Client: Which surface of the target does this minibinder cover? The target is a Suppressor of forked domain-containing protein from Protostomia.

Target sequence: MSAGSNAGGVLPPEQIGYIPDKLKKADKRIEAFPYDTEAWSVLIRDAQMKPIEIARQVYERLVTQFPNAGKYWRIYIEQEVYSAIFH

Starting binder, 93 residues: SKEKRKLLKRLIKLLRRLIKSFRRQMERAKDEEEKEEIIRIFREFAEEVQRALRYKSKVSDPSIRRLLRELRKLLDELDEIIEEAEKKRKKHD

Predicted starting complex, target first:
Amino acid sequence: MSAGSNAGGVLPPEQIGYIPDKLKKADKRIEAFPYDTEAWSVLIRDAQMKPIEIARQVYERLVTQFPNAGKYWRIYIEQEVYSAIFH
Amino acid sequence: SKEKRKLLKRLIKLLRRLIKSFRRQMERAKDEEEKEEIIRIFREFAEEVQRALRYKSKVSDPSIRRLLRELRKLLDELDEIIEEAEKKRKKHD
């Protein structure tokens, strides 16, 4: 359902940067529904494309919200290990 | 190398938080299924970091080597508390 959606076909002028708008929408969903894993997926995918110095804030929020979710801890720690050891 | 030292220090701090988090989660776990899941998650994490550290053992910079040694000690600590928790869980059957 995420691939080939109409979101990319027609964009209002105020949504020139659809990636930032998608992040804003996901953030608002999380504010209203803190356990919305679909919205969190949007933030995580974006964070994985950024340097750890920027992404860390998202990962900290993620593991604070889901402290027992090993997959989220793993994403966070893998990025820190990669940056610290292979950078 | 200053950046690497900074990142390693952050990783050390994060690992300490993880050890504390593990202990709290085990204390608060409601049943054996939840305890087993917590142990699995943290063991997988410890193994991933240990694998990455084995690759780094060739580093000759003394300040980086010291930080890697401290990180290794924390991983050993984590392994020990996971093993102790698994022993207690199985004895408590």

Consultant: A mostly helical face. Binder helices 1 and 2 lie over the hydrophobic target residues W73, Y76, I77, V81, A84 and I85, with salt bridges to target E60 and R74 on the flanks. All structures and binding outcomes here are computed predictions, not measurements.

Client: The start is our working design until something beats it. For the first step, how should L11M/E44V rank against it?

Consultant: Below it, in predicted binding. Binder L11 rests on target V81, and E44 pairs with target R74. Methionine is more flexible and valine has no charge, so either could hurt. The variant has no reliable modelled placement, leaving its contacts unknown.

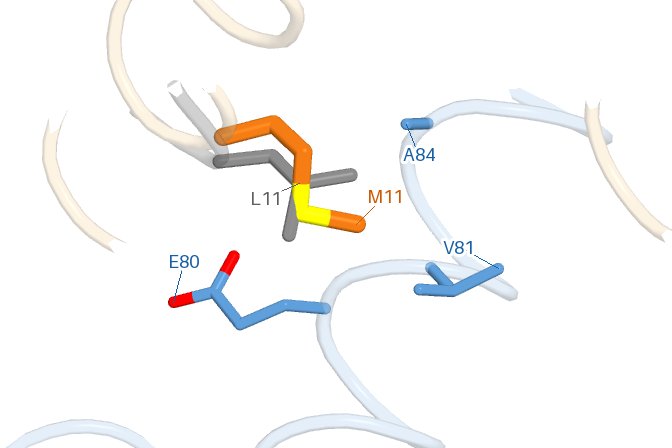
L11M beside target E80, V81 and A84, with the old side chain gray, the new one orange and target residues blue. In every panel, a dashed line is a polar contact in that particular model; the discussion ignores those that don't recur across predictions.

Client: Is K4Q/L11E worth making?

Consultant: Probably not; binding is predicted to fall. Binder K4 lies against target A84, and L11E puts a charge where leucine meets the nonpolar target V81. That looks costly, but no dependable complex emerges to confirm it.

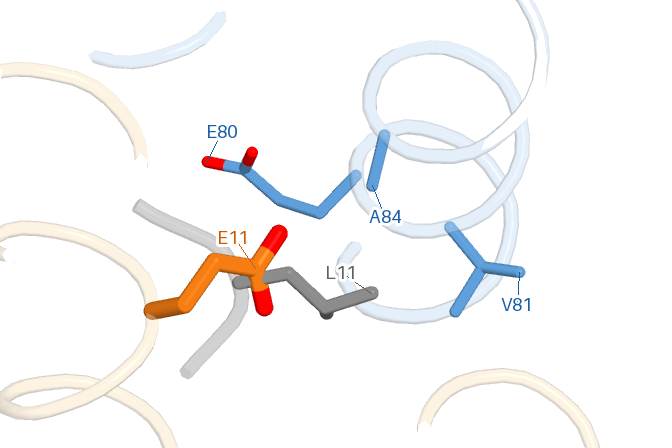
L11E near target E80, V81 and A84.

Client: Can L7I/L8F/R17G/A52F out-bind the working design?

Consultant: No, it is predicted to fall short, with no settled pose. Binder L7 and L8 both touch target A84, while A52 grazes target V81 and I85. The phenylalanines may crowd that patch, and glycine both removes R17's salt bridge to target E60 and tends to weaken helices.

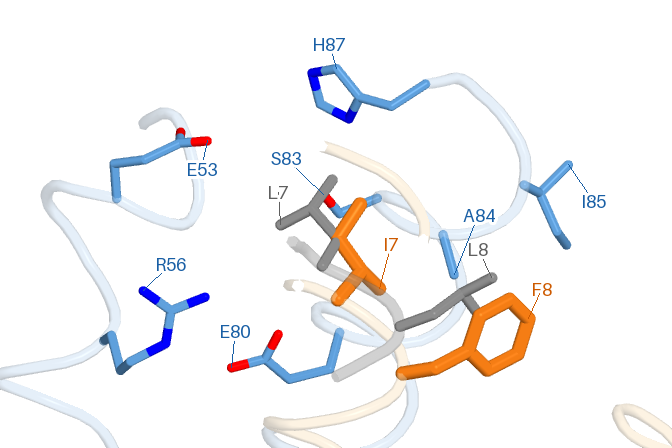
L7I/L8F among target E80, S83, A84 and I85.

Client: R10V/K56L: keep or toss?

Consultant: Toss; predicted binding worsens. Valine removes the positive charge of binder R10 near target R56, but leucine cannot make K56's side-chain hydrogen bond to the backbone of target I85. With the docking uncertain, I cannot separate the effects.

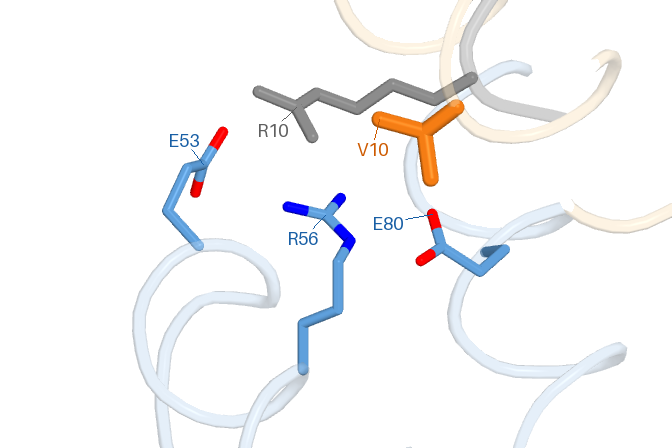
R10V beside target E53, R56 and E80.

Client: Is binding enhanced by I41A/K56I?

Consultant: No, it is predicted to diminish. Binder I41 sits against target G70, and alanine has less reach. Position 56 again loses the amine suited to a backbone carbonyl. Either may matter, though no trustworthy arrangement shows which.

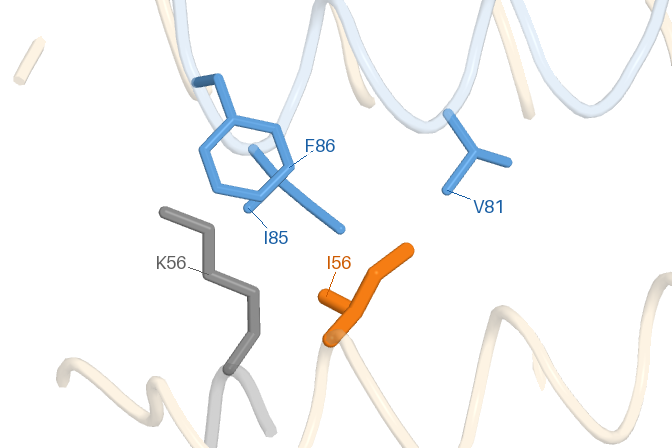
K56I near target V81, I85 and F86.

Client: Where does E3D/L14F rank?

Consultant: Below the working design, by prediction. Binder E3 only brushes target H87, whereas L14 nestles among target W73, Y76 and I77. An oversized ring there is my suspicion, but the new contacts are unresolved.

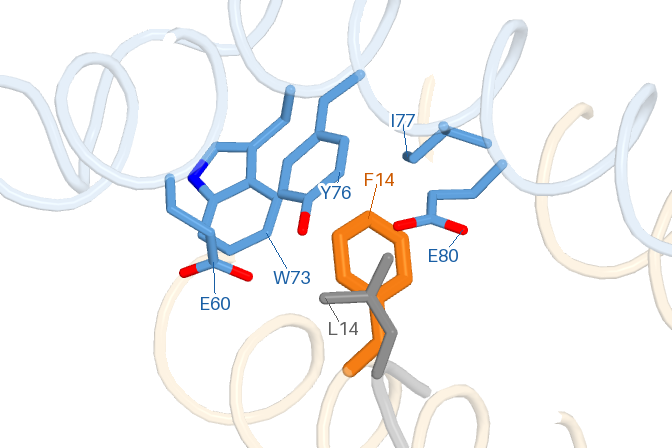
L14F among target W73, Y76 and I77.

Client: I'm thinking about L7Y/R17W. Worth it?

Consultant: Probably not; weaker binding is expected. Tyrosine adds bulk where binder L7 meets the small target residues S83 and A84, and tryptophan gives up the charge pairing with target E60. No clear binding position is found.

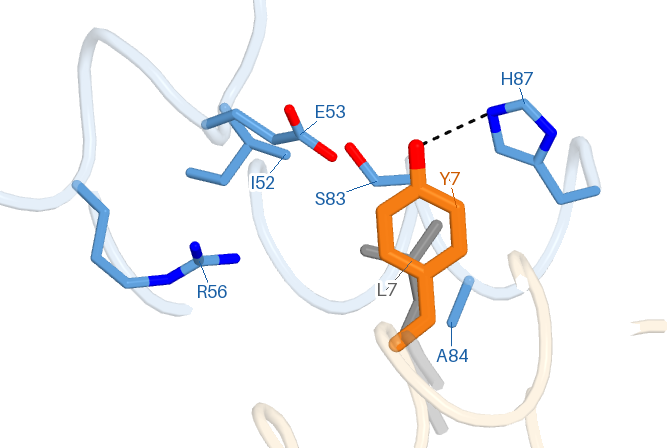
L7Y near target E53, R56, S83 and A84.

Client: Could K4R/R17F/L18I/F45Y beat the working design?

Consultant: No, its predicted binding falls short, and its placement is doubtful. The bridge to target E60 is again impossible, while binder L18, on target W73, and F45, on target I77, both alter shape. No single change can take the blame.

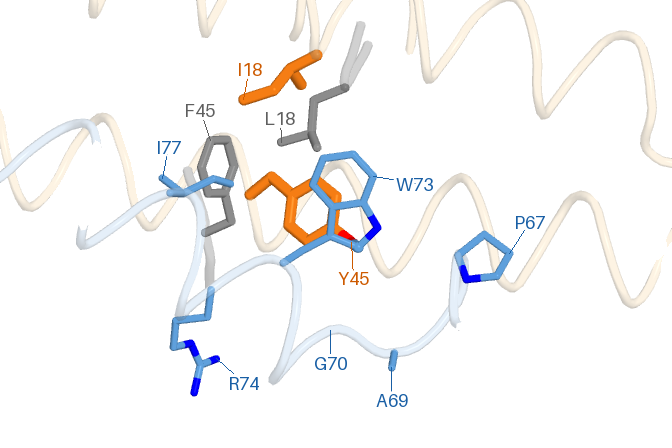
F45Y/L18I around target G70, W73, R74 and I77.

Client: Do I keep or toss Q25R/F45Y?

Consultant: Toss; modelled binding worsens. Binder Q25 lies against target N68, where arginine adds length and charge, and tyrosine adds a hydroxyl to the ring touching target I77. Either might fit badly, but there is no firm structure to inspect.

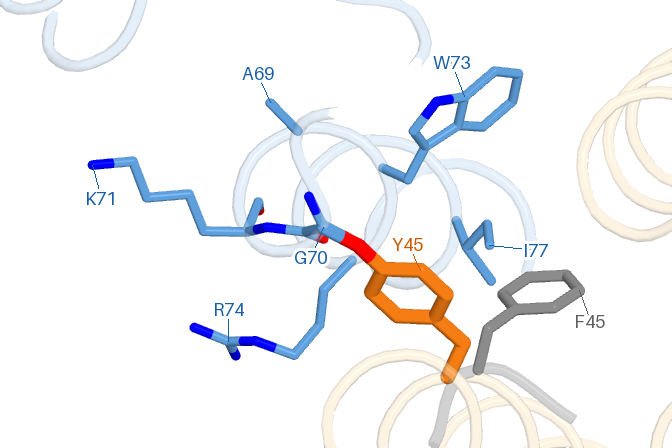
F45Y beside target G70, W73, R74 and I77.

Client: Does Q25V alone enhance binding?

Consultant: No, predicted binding is diminished, and the pose becomes uncertain. This isolates binder position 25. Target N68 plausibly suits glutamine's long polar side chain better than short, branched valine, which is also a poorer helix former.

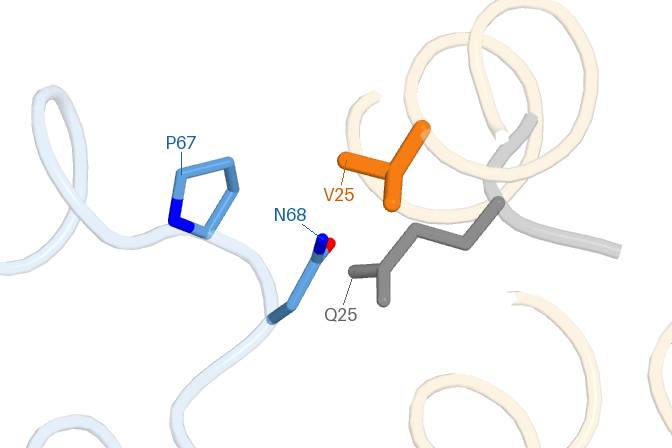
Q25V beside target P67 and N68.

Client: How should R17K/E48T rank?

Consultant: Lower, in predicted binding. Lysine keeps the charge facing target E60 but has less reach. Threonine forfeits binder E48's salt bridge to target R74, while removing a like charge near target E78. Weakened charge pairing could explain it, though the new geometry is unclear.

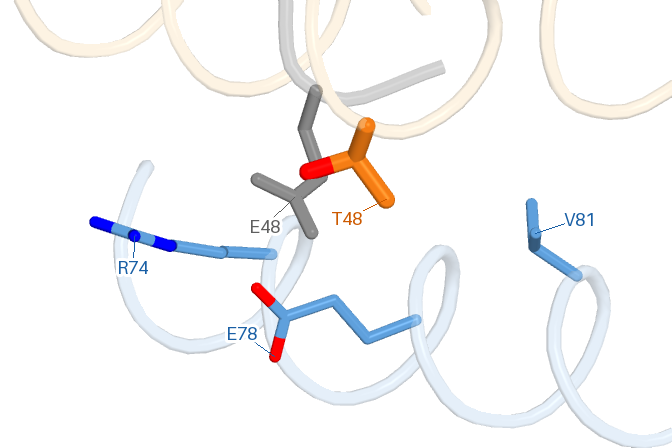
E48T near target R74, E78 and V81.

Client: Is E44D worthwhile?

Consultant: Not for binding; little difference is expected. The shorter aspartate still forms the salt bridge with target R74. The start remains the working design.

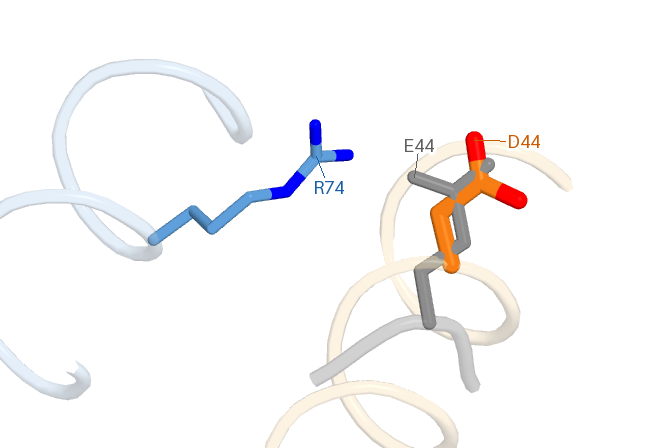
E44D beside target R74.

Client: Can K4Q/S21H out-bind it?

Consultant: Yes, it is predicted to. Where binder K4 simply leans on target A84, Q4 hydrogen-bonds to that residue's backbone and touches target H87. Binder S21 hardly reaches target W73, whereas H21 hydrogen-bonds to the backbone of target P67. Either bond could help, and both changes enter the working design.

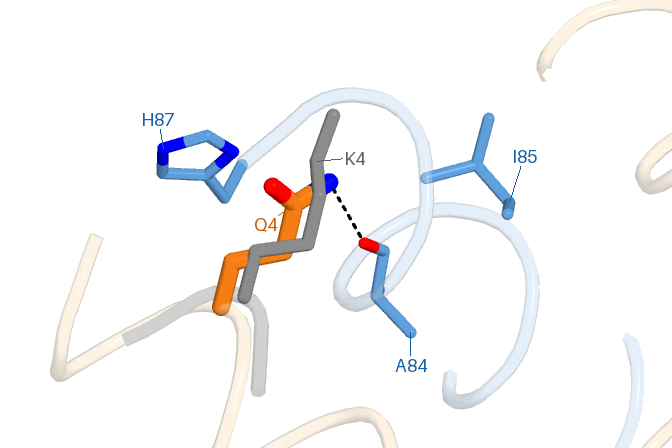
K4Q near target A84, I85 and H87.

Client: L15I/I41A/E44D/F45N: keep or toss?

Consultant: Keep; predicted binding improves, making this the working design. Binder F45 lies across target G70, W73, R74 and I77. N45 instead hydrogen-bonds to the backbone of target P67 and G70 and touches target N68. A41 also meets target N68, where I41 only skims target G70. D44 loses the bridge to target R74, and position 15 makes no steady contact either way.

The binder shifts, bringing L11 onto target I77 and breaking Q4's backbone bond. A small amide may suit the target loop's exposed backbone, but the gain belongs to the changes as a group.

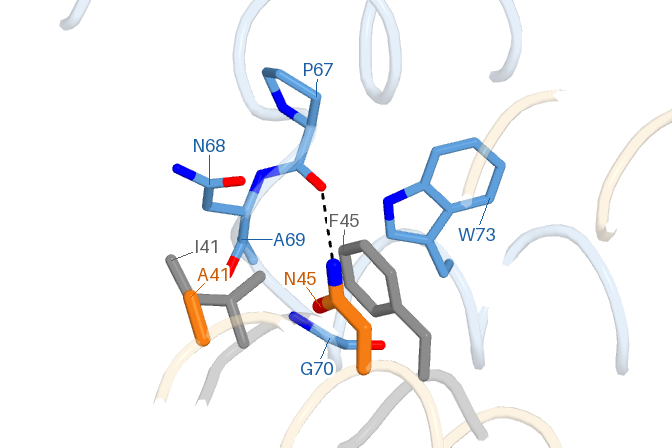
F45N/I41A by target P67, N68 and G70, with the old binder laid onto the new pose.

Client: Is binding enhanced by L14I/E48Y?

Consultant: No, it is predicted to drop. Binder L14 touches target W73 and Y76; I14 trades the tryptophan for target E80. Y48 spreads over target R74, I77, E78 and V81 but loses the salt bridge, and the pose moves. The broader contact apparently fails to repay those losses.

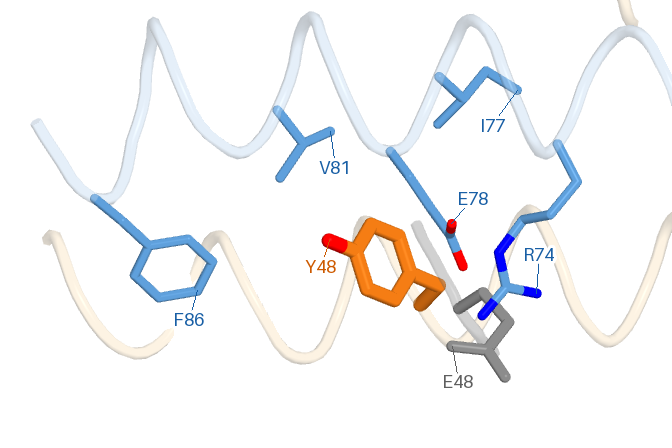
E48Y among target R74, I77, E78 and V81, with the old binder laid onto the new pose.

Client: Where does L7R rank against the working design?

Consultant: Below it, by prediction. Binder L7 rests on target E80, V81 and A84. Arginine gains a salt bridge to target E53 and hydrogen bonds to target S83, but the binder shifts, losing R17's hydrogen bond to target T64 and N45's to target P67. The local gains seem to come at the expense of the fit elsewhere.

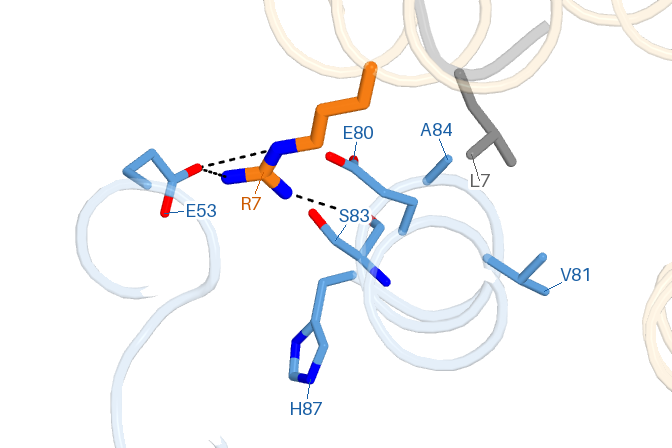
L7R near target E53, E80, S83 and A84.

Client: Would Q50R be worth it?

Consultant: Probably, yes. A gain in binding is predicted, and it joins the working design. Neither side chain steadily touches the target. Elsewhere, binder Q25 gains a hydrogen bond to target N68 as H21 loses one, F42 meets that same asparagine, and A52 reaches target E78, while L7 leaves target V81. The contacts don't explain how position 50 produces this.

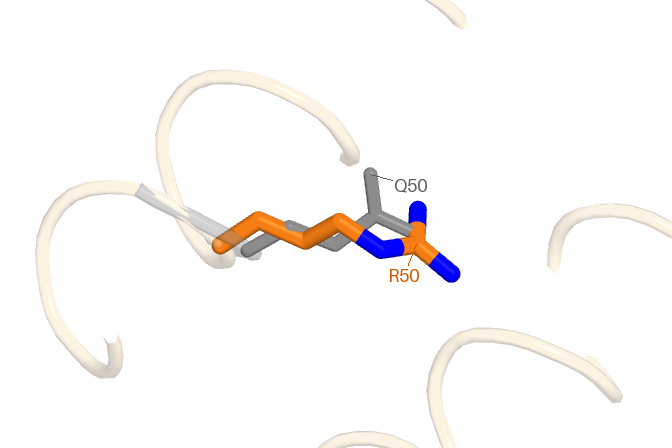
Q50R, with no target residue close enough to be drawn.

Client: Can L7Q/R10H/L14I/E48T out-bind the working design?

Consultant: No, it is predicted to fall far short. Binder Q7 hydrogen-bonds to target E53 and S83, and H10 replaces R10's salt bridge to target E80 with hydrogen bonds to target R56, Y76 and E80. But I14 leaves target W73, T48 scarcely reaches target R74, and the shifted binder loses L11's contact with target I77. The added hydrogen bonds appear to be poor compensation.

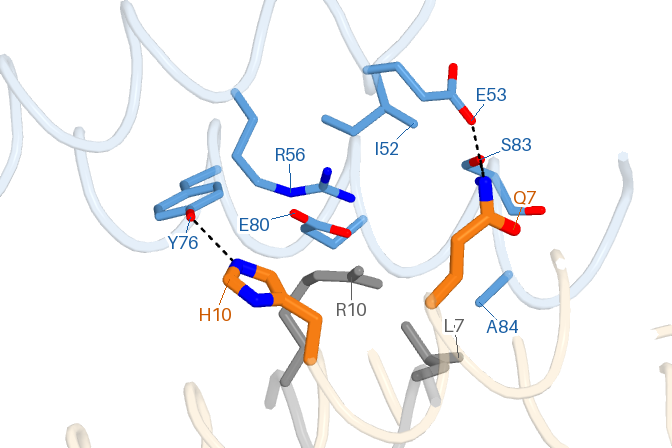
L7Q/R10H among target E53, R56, Y76, E80 and S83.

Client: Which design is best overall?

Consultant: The one carrying K4Q/L15I/S21H/I41A/E44D/F45N/Q50R. Its predicted binding is far better than the start's, and its interface is modelled with confidence.

Final sequence: SKEQRKLLKRLIKLIRRLIKHFRRQMERAKDEEEKEEIIRAFRDNAEEVRRALRYKSKVSDPSIRRLLRELRKLLDELDEIIEEAEKKRKKHD

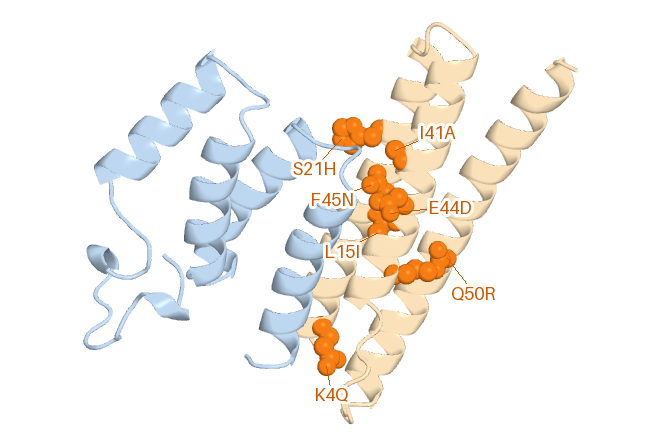
The whole final complex, with the target pale blue, the binder pale orange and side chains that differ from the start as orange spheres.

Client: So what does this target want from a binder?

Consultant: The predictions favor an aliphatic center: binder L14 and L18 on target W73, L11, V49, A52 and L53 around target I77, and L7 on target E80 and A84. Binder Y55, I64 and L68 cover the patch at target V81 and I85. Around this they favor matching charges: binder R10 with target E80, R17 with target E60, and E48 with target R74. At the target loop from P67 to G70, they favor polar binder residues H21, Q25 and N45, with A41 and F42 alongside.

They argue against valine at binder position 25 and arginine at 7. Less certainly, because those changes come in groups, they discourage added aromatic bulk on helix 1, replacing L11 or L14, and giving up R17 or E48. They favor new polar contacts only when the fit of the whole interface benefits.